The site on ribosome-binding factor A posed a mixed chemical problem: its helices set aromatic and aliphatic side chains among glutamates and polar amides. A nanobody had to cover the greasy patches without stranding the polar groups beside them.

Target sequence: METIKQQRVASVIKRALSEIFVNEAKEWFGDAMITVTVVRVTADLKLAKVYLSIYGIADKNEVLKEIQILKPQIKNLMVQKIRHQLRWMPDLQFFIDDSLDYIEKIDNILNK

Starting nanobody: QVQLVESGGGSAQPGGSLRLSCAVSGSLSYFYLMGWFRQAPGKQRELVARIGRAPSITNYADSVKGRFTISRDNGWNTVYLQSNSLKPEDSAVYYCNVREYGAYSNDKEDYWGQGTQVTVSS

Modelled complex:
């Protein structure tokens, strides 16, 4: 269970990244639509796991690879948006939400 | 230096096809986009199509969707524009473009070819 601090950091990051993808995705990824679905921050607040829904004609895995290459650009834009809200900037890892949904479905079955 | 050389322009009849090619030489580093723009006399240069480093990542102007296809060779620095169902309003000088991004800055740099004329008779 995430702490209130983890939830607050995740919310700030989710909003910032959502704005970045809305503003930049058409140039970077053409007609692919990218939605930030979940952000999970580690307990030490050093890492944000960012889960993405990728919709469109483009190959989702190719889009994810390009997002990983663009991580420095994305982090720089994020810092500019949120440096007054957070004292530290966690690193980012990006994942496709479809993989998370499958894993969560399996985990729910096993844990219930 | 990045250099861009276009070829494949020329004349076509309405409904015809042309295939434009752009050879890209020089070093491209971190993240870049390749594409085609066009400029008709008295008009501003406009995007026609753009392709990412991955060939499935494409963007088309509404005026060419379904008629034009942008592609690139794997392992080669060549980008293509297959222009089908050509119309007189497609007549323009077509420019190849590469947009290169800095790794730790928001800086962008555009490289342009000299252009190739496409003329579709009315």
């Amino acid at each position: 269970m995430e702490t209130i601090k983890q939830q607050r950091v995740a919310s700030v990051i989710k909003r910032a990244l959502s704005e970045i993808f809305v503003n930049e995705a058409k140039e970077w990824f053409g007609d692919a639509m990218i939605t930030v679905t979940v952000v999970r921050v580690t307990a030490d607040l050093k890492l944000a796991k960012v889960y993405l829904s990728i919709y469109g004609i483009a190959d989702k895995n190719e889009v994810l690879k390009e997002i990983q290459i663009l991580k420095p650009q994305i982090k720089n834009l994020m810092v500019q948006k949120i440096r007054h809200q957070l004292r530290w900037m966690p690193d980012l890892q990006f994942f496709i939400d479809d993989s998370l949904d499958y894993i969560e479905k399996i985990d729910n079955i096993l844990n219930k | 230096q990045v250099q861009l050389v276009e070829s494949g322009g020329g004349s076509a009849q309405p409904g015809g096809s042309l295939r434009l090619s752009c050879a890209v030489s020089g070093s491209l580093s971190y993240f870049y986009l390749m594409g085609w723009f066009r400029q008709a006399p008295g008009k501003q240069r406009e995007l026609v199509a753009r392709i990412g480093r991955a060939p499935s990542i494409t963007n088309y102007a509404d005026s060419v969707k379904g008629r034009f296809t942008i592609s690139r060779d794997n392992g080669w620095n060549t980008v293509y524009l297959q222009s089908n169902s050509l119309k007189p309003e497609d007549s323009a000088v077509y420019y190849c473009n590469v947009r290169e991004y800095g790794a730790y800055s928001n800086d962008k740099e555009d490289y342009w070819g000299q252009g190739t004329q496409v003329t579709v008779s009315s």

All structures and effects on binding described here came from computation, not experiment. Numbering is sequential along each chain, with no antibody scheme, and every mutation was in the binder.

## Mutant 1

Phenylalanine 31 went to tyrosine and glycine 102 to serine. Phe31, in CDR1, had rested against target Trp28, Glu66, Ile69 and Leu70, while the Gly102 backbone, in CDR3, hydrogen-bonded to target Gln73. The pair was predicted to stabilize the complex and became the working design.

Tyr31 left Trp28 but kept the other contacts and hydrogen-bonded to Glu66; Ser102 only grazed Gln73. The hydroxyl plausibly suited a greasy patch with an acidic rim.

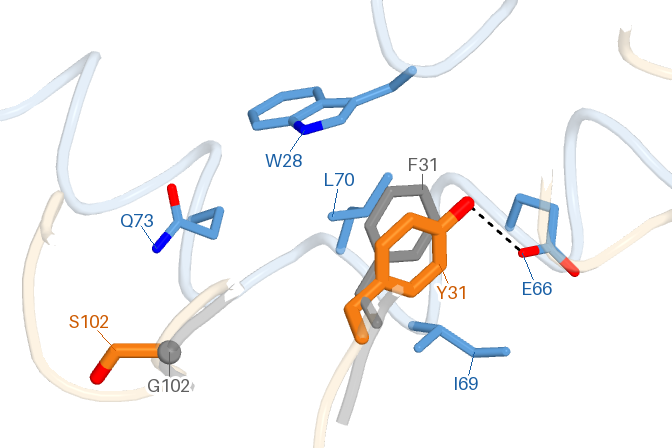
Phenylalanine 31 to tyrosine and glycine 102 to serine, old side chains gray and new orange, with target Glu66 and Gln73 in blue. These views use one predicted model apiece and draw its polar contacts as dashes; the text counts only contacts that most of the models share.

## Mutant 2

Arginine 50, a CDR2 residue salt-bridged to target Glu27, was changed to lysine, and alanine 103, which brushed target Pro72 and Asn76, to glycine. By the model, this mutant was far less likely to bind.

Lys50 did not keep the bridge, and CDR3 lost hydrogen bonds to target Asn76 and Gln80. Charge alone may not replace arginine, and glycine may have loosened the loop.

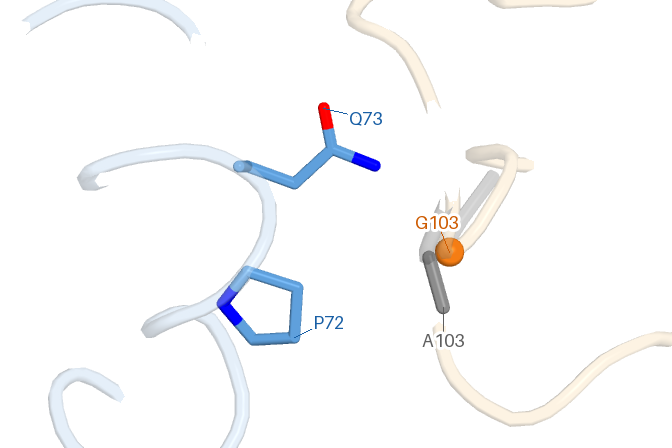
Alanine 103 to glycine, beside target Pro72 and Gln73.

## Mutant 3

In CDR2, arginine 53 went to lysine and alanine 54 to valine. Both had touched target Glu66, the arginine through a salt bridge. The mutations were expected to help and were carried forward.

Both backbones now hydrogen-bonded to Glu66. Lys53 reached target Ile69, and Val54 lay against target Glu62, Lys65 and Glu66. A closer fit along the helix apparently outweighed the lost bridge.

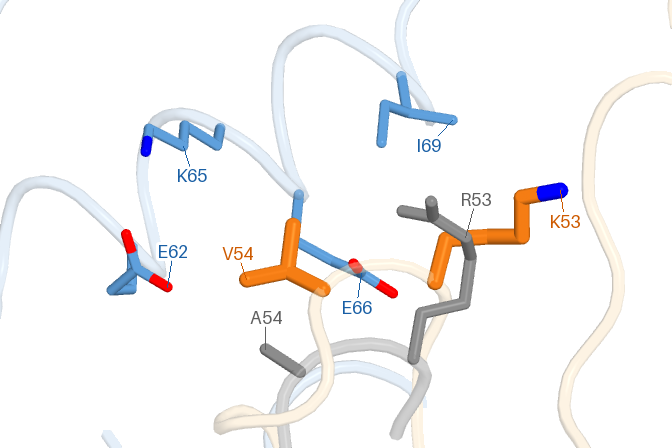
Arginine 53 to lysine and alanine 54 to valine, with target Glu62, Lys65, Glu66 and Ile69.

## Mutant 4

Arginine 50, by now only skimming target Glu27, went to histidine, and threonine 58, loosely beside target Phe29 and Gly30, to leucine. Strong destabilization was predicted.

His50 held no steady contact, Leu58 stayed peripheral, and binder Ser56 lost its hydrogen bond to target Glu62. These small changes did not fully explain the penalty.

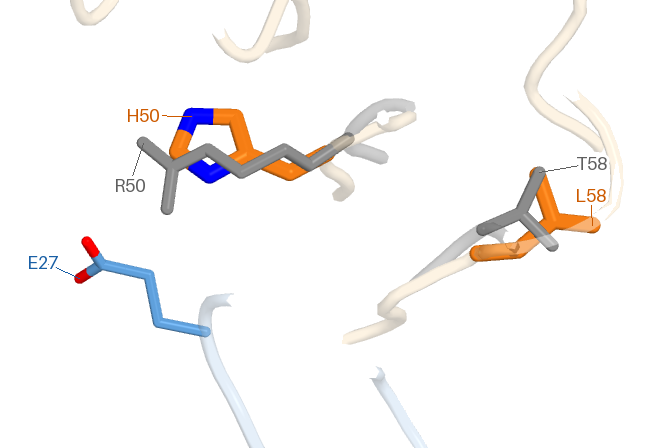
Arginine 50 to histidine and threonine 58 to leucine, with target Glu27.

## Mutant 5

Isoleucine 57, in CDR2, went to leucine and asparagine 106, in CDR3, to histidine. Ile57 had nestled among target Phe29, Glu62, Val63 and Glu66; Asn106 had touched target Asn76 and Leu77, hydrogen-bonding to the latter's backbone. The pair was expected to hurt.

Leu57 lost Phe29, while His106 reached target Gln80 but dropped the hydrogen bond. Isoleucine's branching may have fitted its niche better.

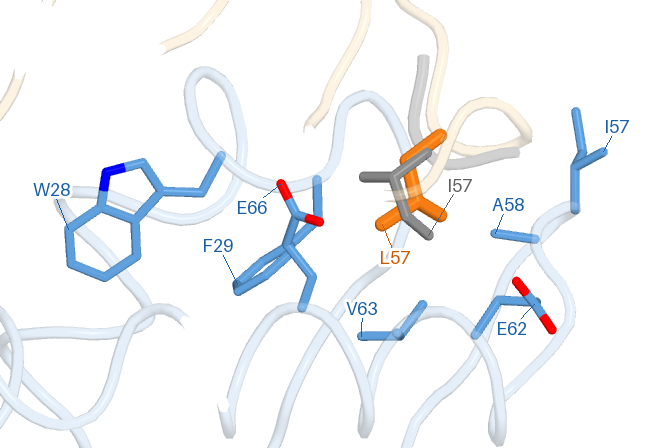
Isoleucine 57 to leucine, among target Phe29, Glu62, Val63 and Glu66.

## Mutant 6

Tyrosine 31, on target Glu66, Ile69 and Leu70, was mutated to leucine, and threonine 58, just reaching target Phe29 and Gly30, to tyrosine. Binding became much less likely, by the model.

Leu31 lost Glu66 entirely, neighbouring binder Tyr30 let go of target Pro72 and Gln73, and Tyr58 added little. The ring at 31 may have helped seat CDR1.

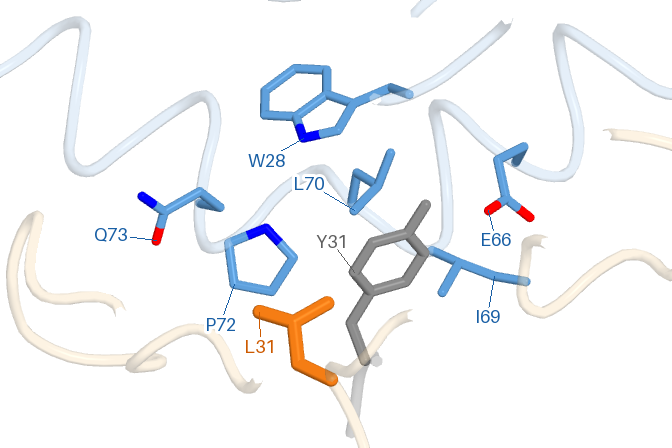
Tyrosine 31 to leucine, with target Glu66, Ile69 and Leu70.

## Mutant 7

Tyrosine 31 went to phenylalanine and lysine 53 to asparagine. Each had hydrogen-bonded to target Glu66 and touched target Ile69. The model predicted a less stable complex.

Phe31 kept the packing without the hydrogen bond, whereas Asn53 kept its backbone bond without the packing. Either loss could have been responsible.

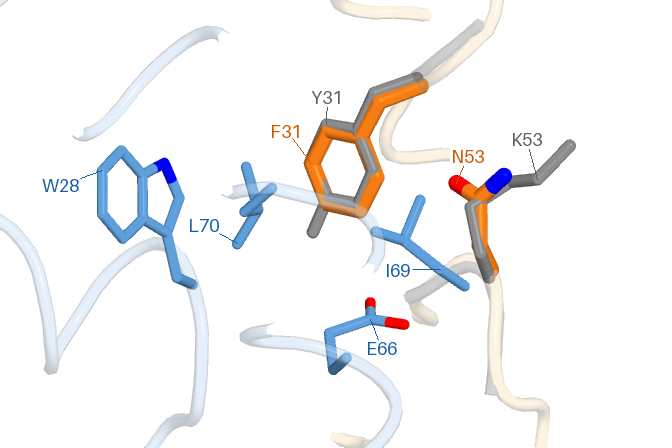
Tyrosine 31 to phenylalanine and lysine 53 to asparagine, near target Glu66 and Ile69.

## Mutant 8

Serine 56, a CDR2 hydrogen-bond partner of target Glu62, went to tyrosine, and asparagine 106, against target Asn76 and Leu77, to threonine. This mutant was less likely to bind, by the model.

Thr106 preserved the packing and made a backbone bond to target Gln73, but Tyr56 found no lasting partner. Its ring was probably too bulky to place a hydroxyl where serine had.

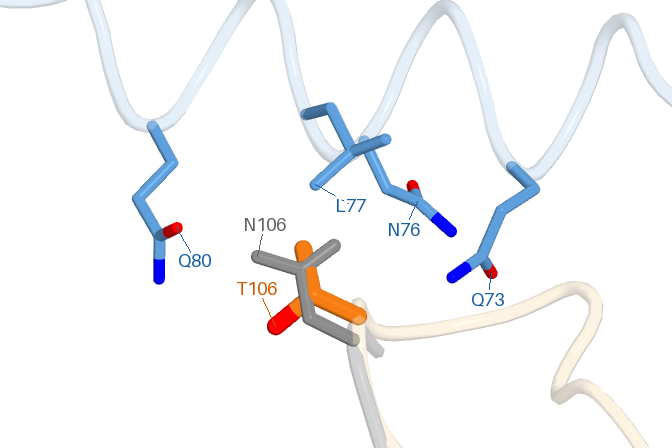
Asparagine 106 to threonine, with target Gln73, Asn76 and Leu77.

## Mutant 9

Arginine 50, at the fringe of target Glu27, went to leucine, and serine 56, bonded to target Glu62, to arginine. Together they were expected to hurt badly.

The binder could not be placed reliably, so no contacts explained the result. Offering the acidic patch a positive charge was apparently not enough.

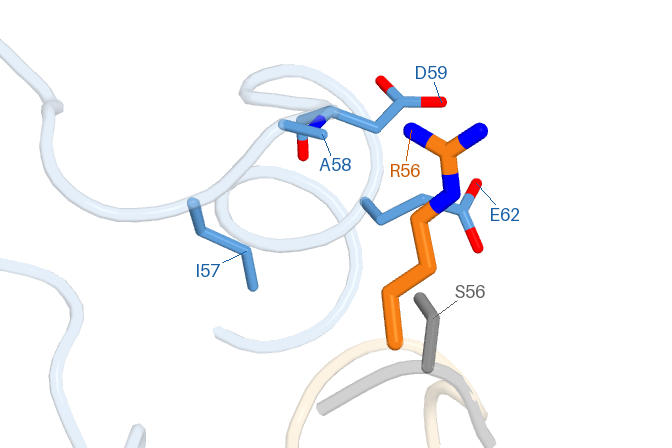
Serine 56 to arginine, overlaid on the working design's pose near target Asp59 and Glu62.

## Mutant 10

Serine 56 was changed to glutamate and arginine 99, in CDR3, to lysine. The serine had bonded to target Glu62, and the arginine had salt-bridged to target Glu27. The pair was predicted to destabilize the complex severely.

No trustworthy binding geometry emerged. Repulsion from Glu62 and a weakened bridge to Glu27 were plausible but unconfirmed causes.

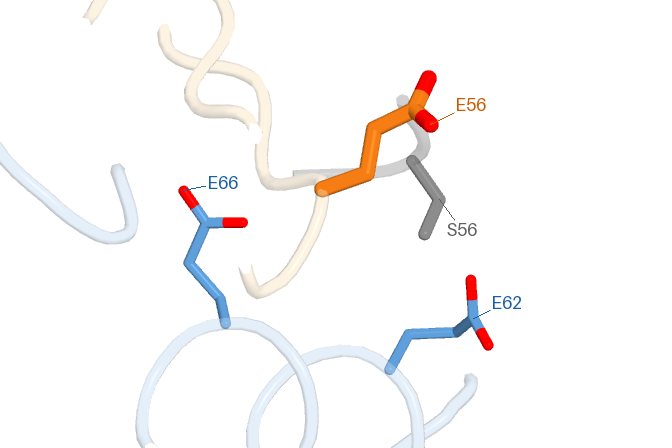
Serine 56 to glutamate, overlaid on the working design's pose near target Glu62 and Glu66.

## Mutant 11

Valine 54, against target Glu62, Lys65 and Glu66, went to glycine, and asparagine 106, on target Asn76 and Leu77, to valine. The mutant was more likely to bind, by the model, and became the working design.

Gly54 kept the backbone bond to Glu66, while binder Pro55 met target Glu62 and binder Ser56 engaged target Ala58 and Asp59. Val106 added packing on target Gln80 and a backbone bond to target Gln73. Glycine may have let CDR2 resettle while valine covered more helix.

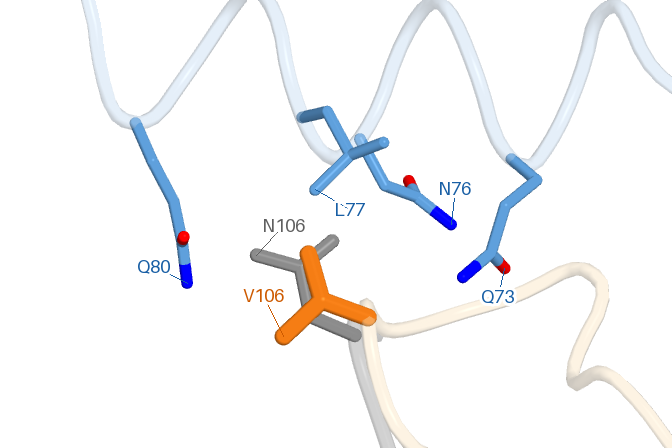
Asparagine 106 to valine, with target Gln73, Asn76, Leu77 and Gln80.

## Mutant 12

Glycine 54, backbone-bonded to target Glu66, went to glutamate, and valine 106, contacting target Gln73, Asn76, Leu77 and Gln80, to isoleucine. The prediction was a far less stable complex.

Glu54 sat close to target Glu62, nearby CDR2 contacts fell away, and Ile106 lost the Gln73 bond. Repulsion between carboxylates seemed the likeliest contributor, though it was not isolated.

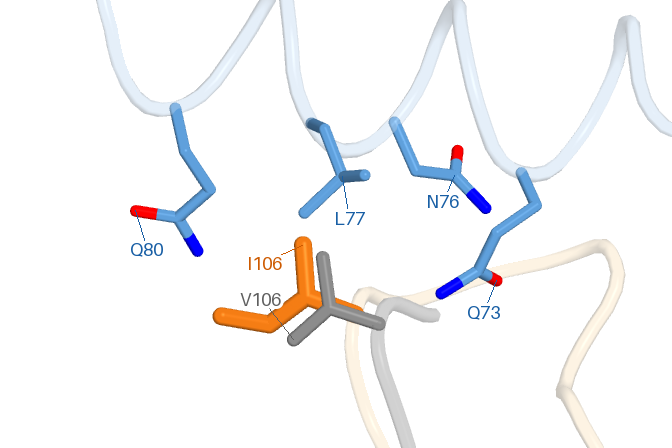
Valine 106 to isoleucine, beside target Gln73, Asn76, Leu77 and Gln80.

## Mutant 13

Arginine 50, lightly touching target Glu27, went to asparagine, and valine 106, on the target helix from Gln73 to Gln80, to methionine. These mutations were expected to hurt greatly.

Asn50 still brushed Glu27, while Met106 lost Gln73 and Gln80. Methionine may have been too long, and Arg50 may have had a role that its contacts did not show.

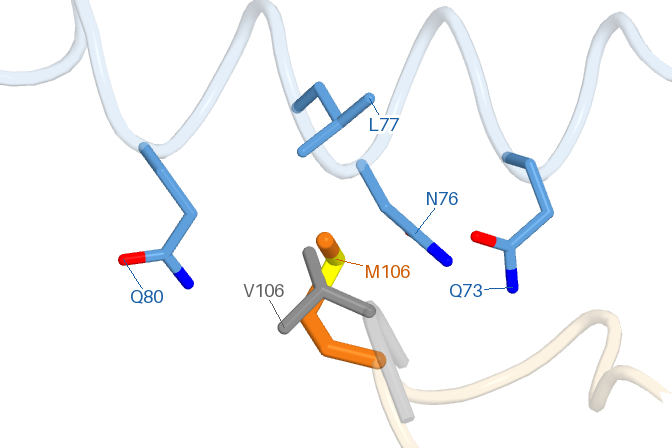
Valine 106 to methionine, near target Gln73, Asn76, Leu77 and Gln80.

## Mutant 14

Tyrosine 30 went to threonine and lysine 53 to tyrosine. Tyr30, in CDR1, had covered target Ile69 and Pro72 and bonded to the backbone of target Gln73; the Lys53 backbone had bonded to target Glu66. Predicted stability was essentially unchanged, and the working design stood.

Thr30 scarcely reached Ile69, but Tyr53 leaned on Glu66 and Ile69. One ring may have compensated for the other.

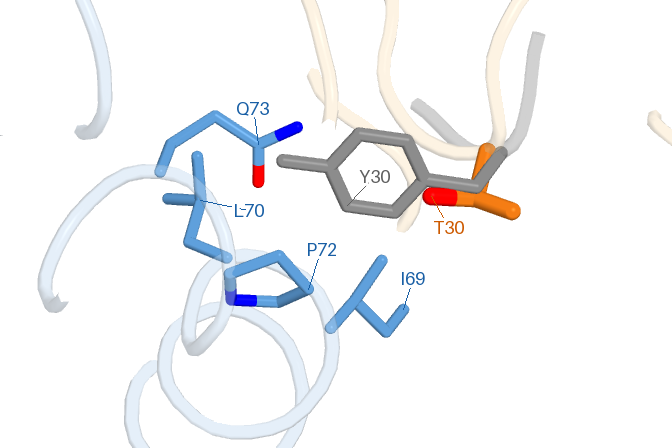
Tyrosine 30 to threonine, with target Ile69, Pro72 and Gln73.

## Mutant 15

Tyrosine 30 went to isoleucine and tyrosine 31 to phenylalanine. They had hydrogen-bonded to target Gln73 and Glu66, respectively. The model made binding less likely.

Both bonds disappeared; Ile30 touched only target Ile69, while Phe31 kept its packing. Hydrophobic contact alone seemed a poorer match for this partly polar surface.

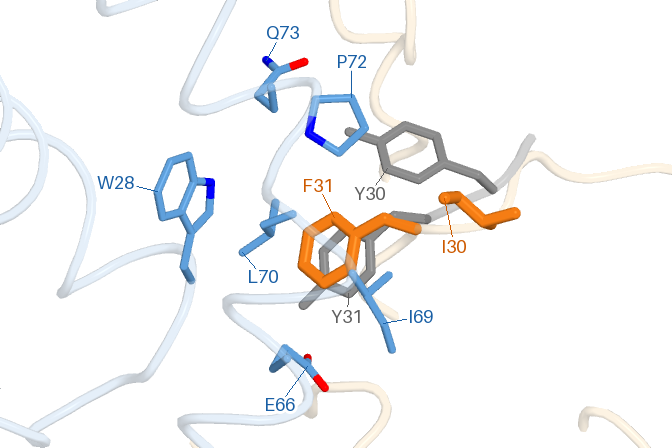
Tyrosine 30 to isoleucine and tyrosine 31 to phenylalanine, with target Glu66, Ile69 and Gln73.

## Mutant 16

Isoleucine 57, against target Phe29, Glu62 and Val63, went to lysine, and serine 105, whose CDR3 backbone bonded to target Asn76, to aspartate. A large destabilization was predicted.

The model settled on no dependable arrangement. Pushing a charge against Phe29 and Val63 was one possible cause.

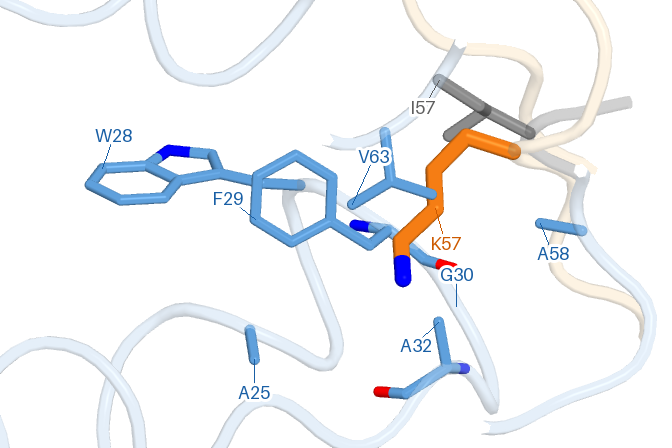
Isoleucine 57 to lysine, overlaid on the working design's pose near target Phe29 and Val63.

## The final design

Mutant 11 was the best overall and, by the model, far more likely to bind than the start. It carried Tyr31, Lys53, Gly54, Ser102 and Val106.

Final sequence: QVQLVESGGGSAQPGGSLRLSCAVSGSLSYYYLMGWFRQAPGKQRELVARIGKGPSITNYADSVKGRFTISRDNGWNTVYLQSNSLKPEDSAVYYCNVREYSAYSVDKEDYWGQGTQVTVSS

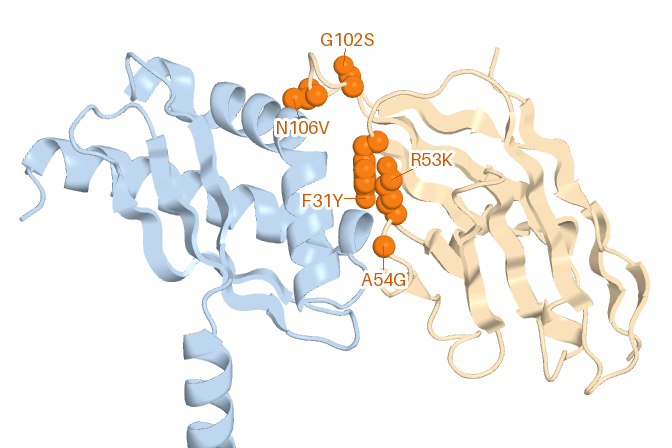
The final complex, target pale blue and binder pale orange, with side chains that differ from the start as orange spheres.

Because mutations came in pairs, individual preferences remained inferences. The predictions favored tyrosine at binder position 31, covering target Ile69 and Leu70 while bonding to target Glu66. In CDR2 they favored backbone bonds from 53 and 54 to that glutamate, a small hydroxyl at 56 for target Glu62, and isoleucine at 57 against target Phe29 and Val63. In CDR3 they favored compact valine at 106, with binder Arg99, Tyr101 and Lys108 gathered around target Glu27.

The predictions disfavored designs with glutamate at 54 or 56, bulk at 56, charges at 57 and 105 together, or longer side chains at 106. Every replacement of binder Arg50 accompanied a large predicted loss, however slight its contact looked.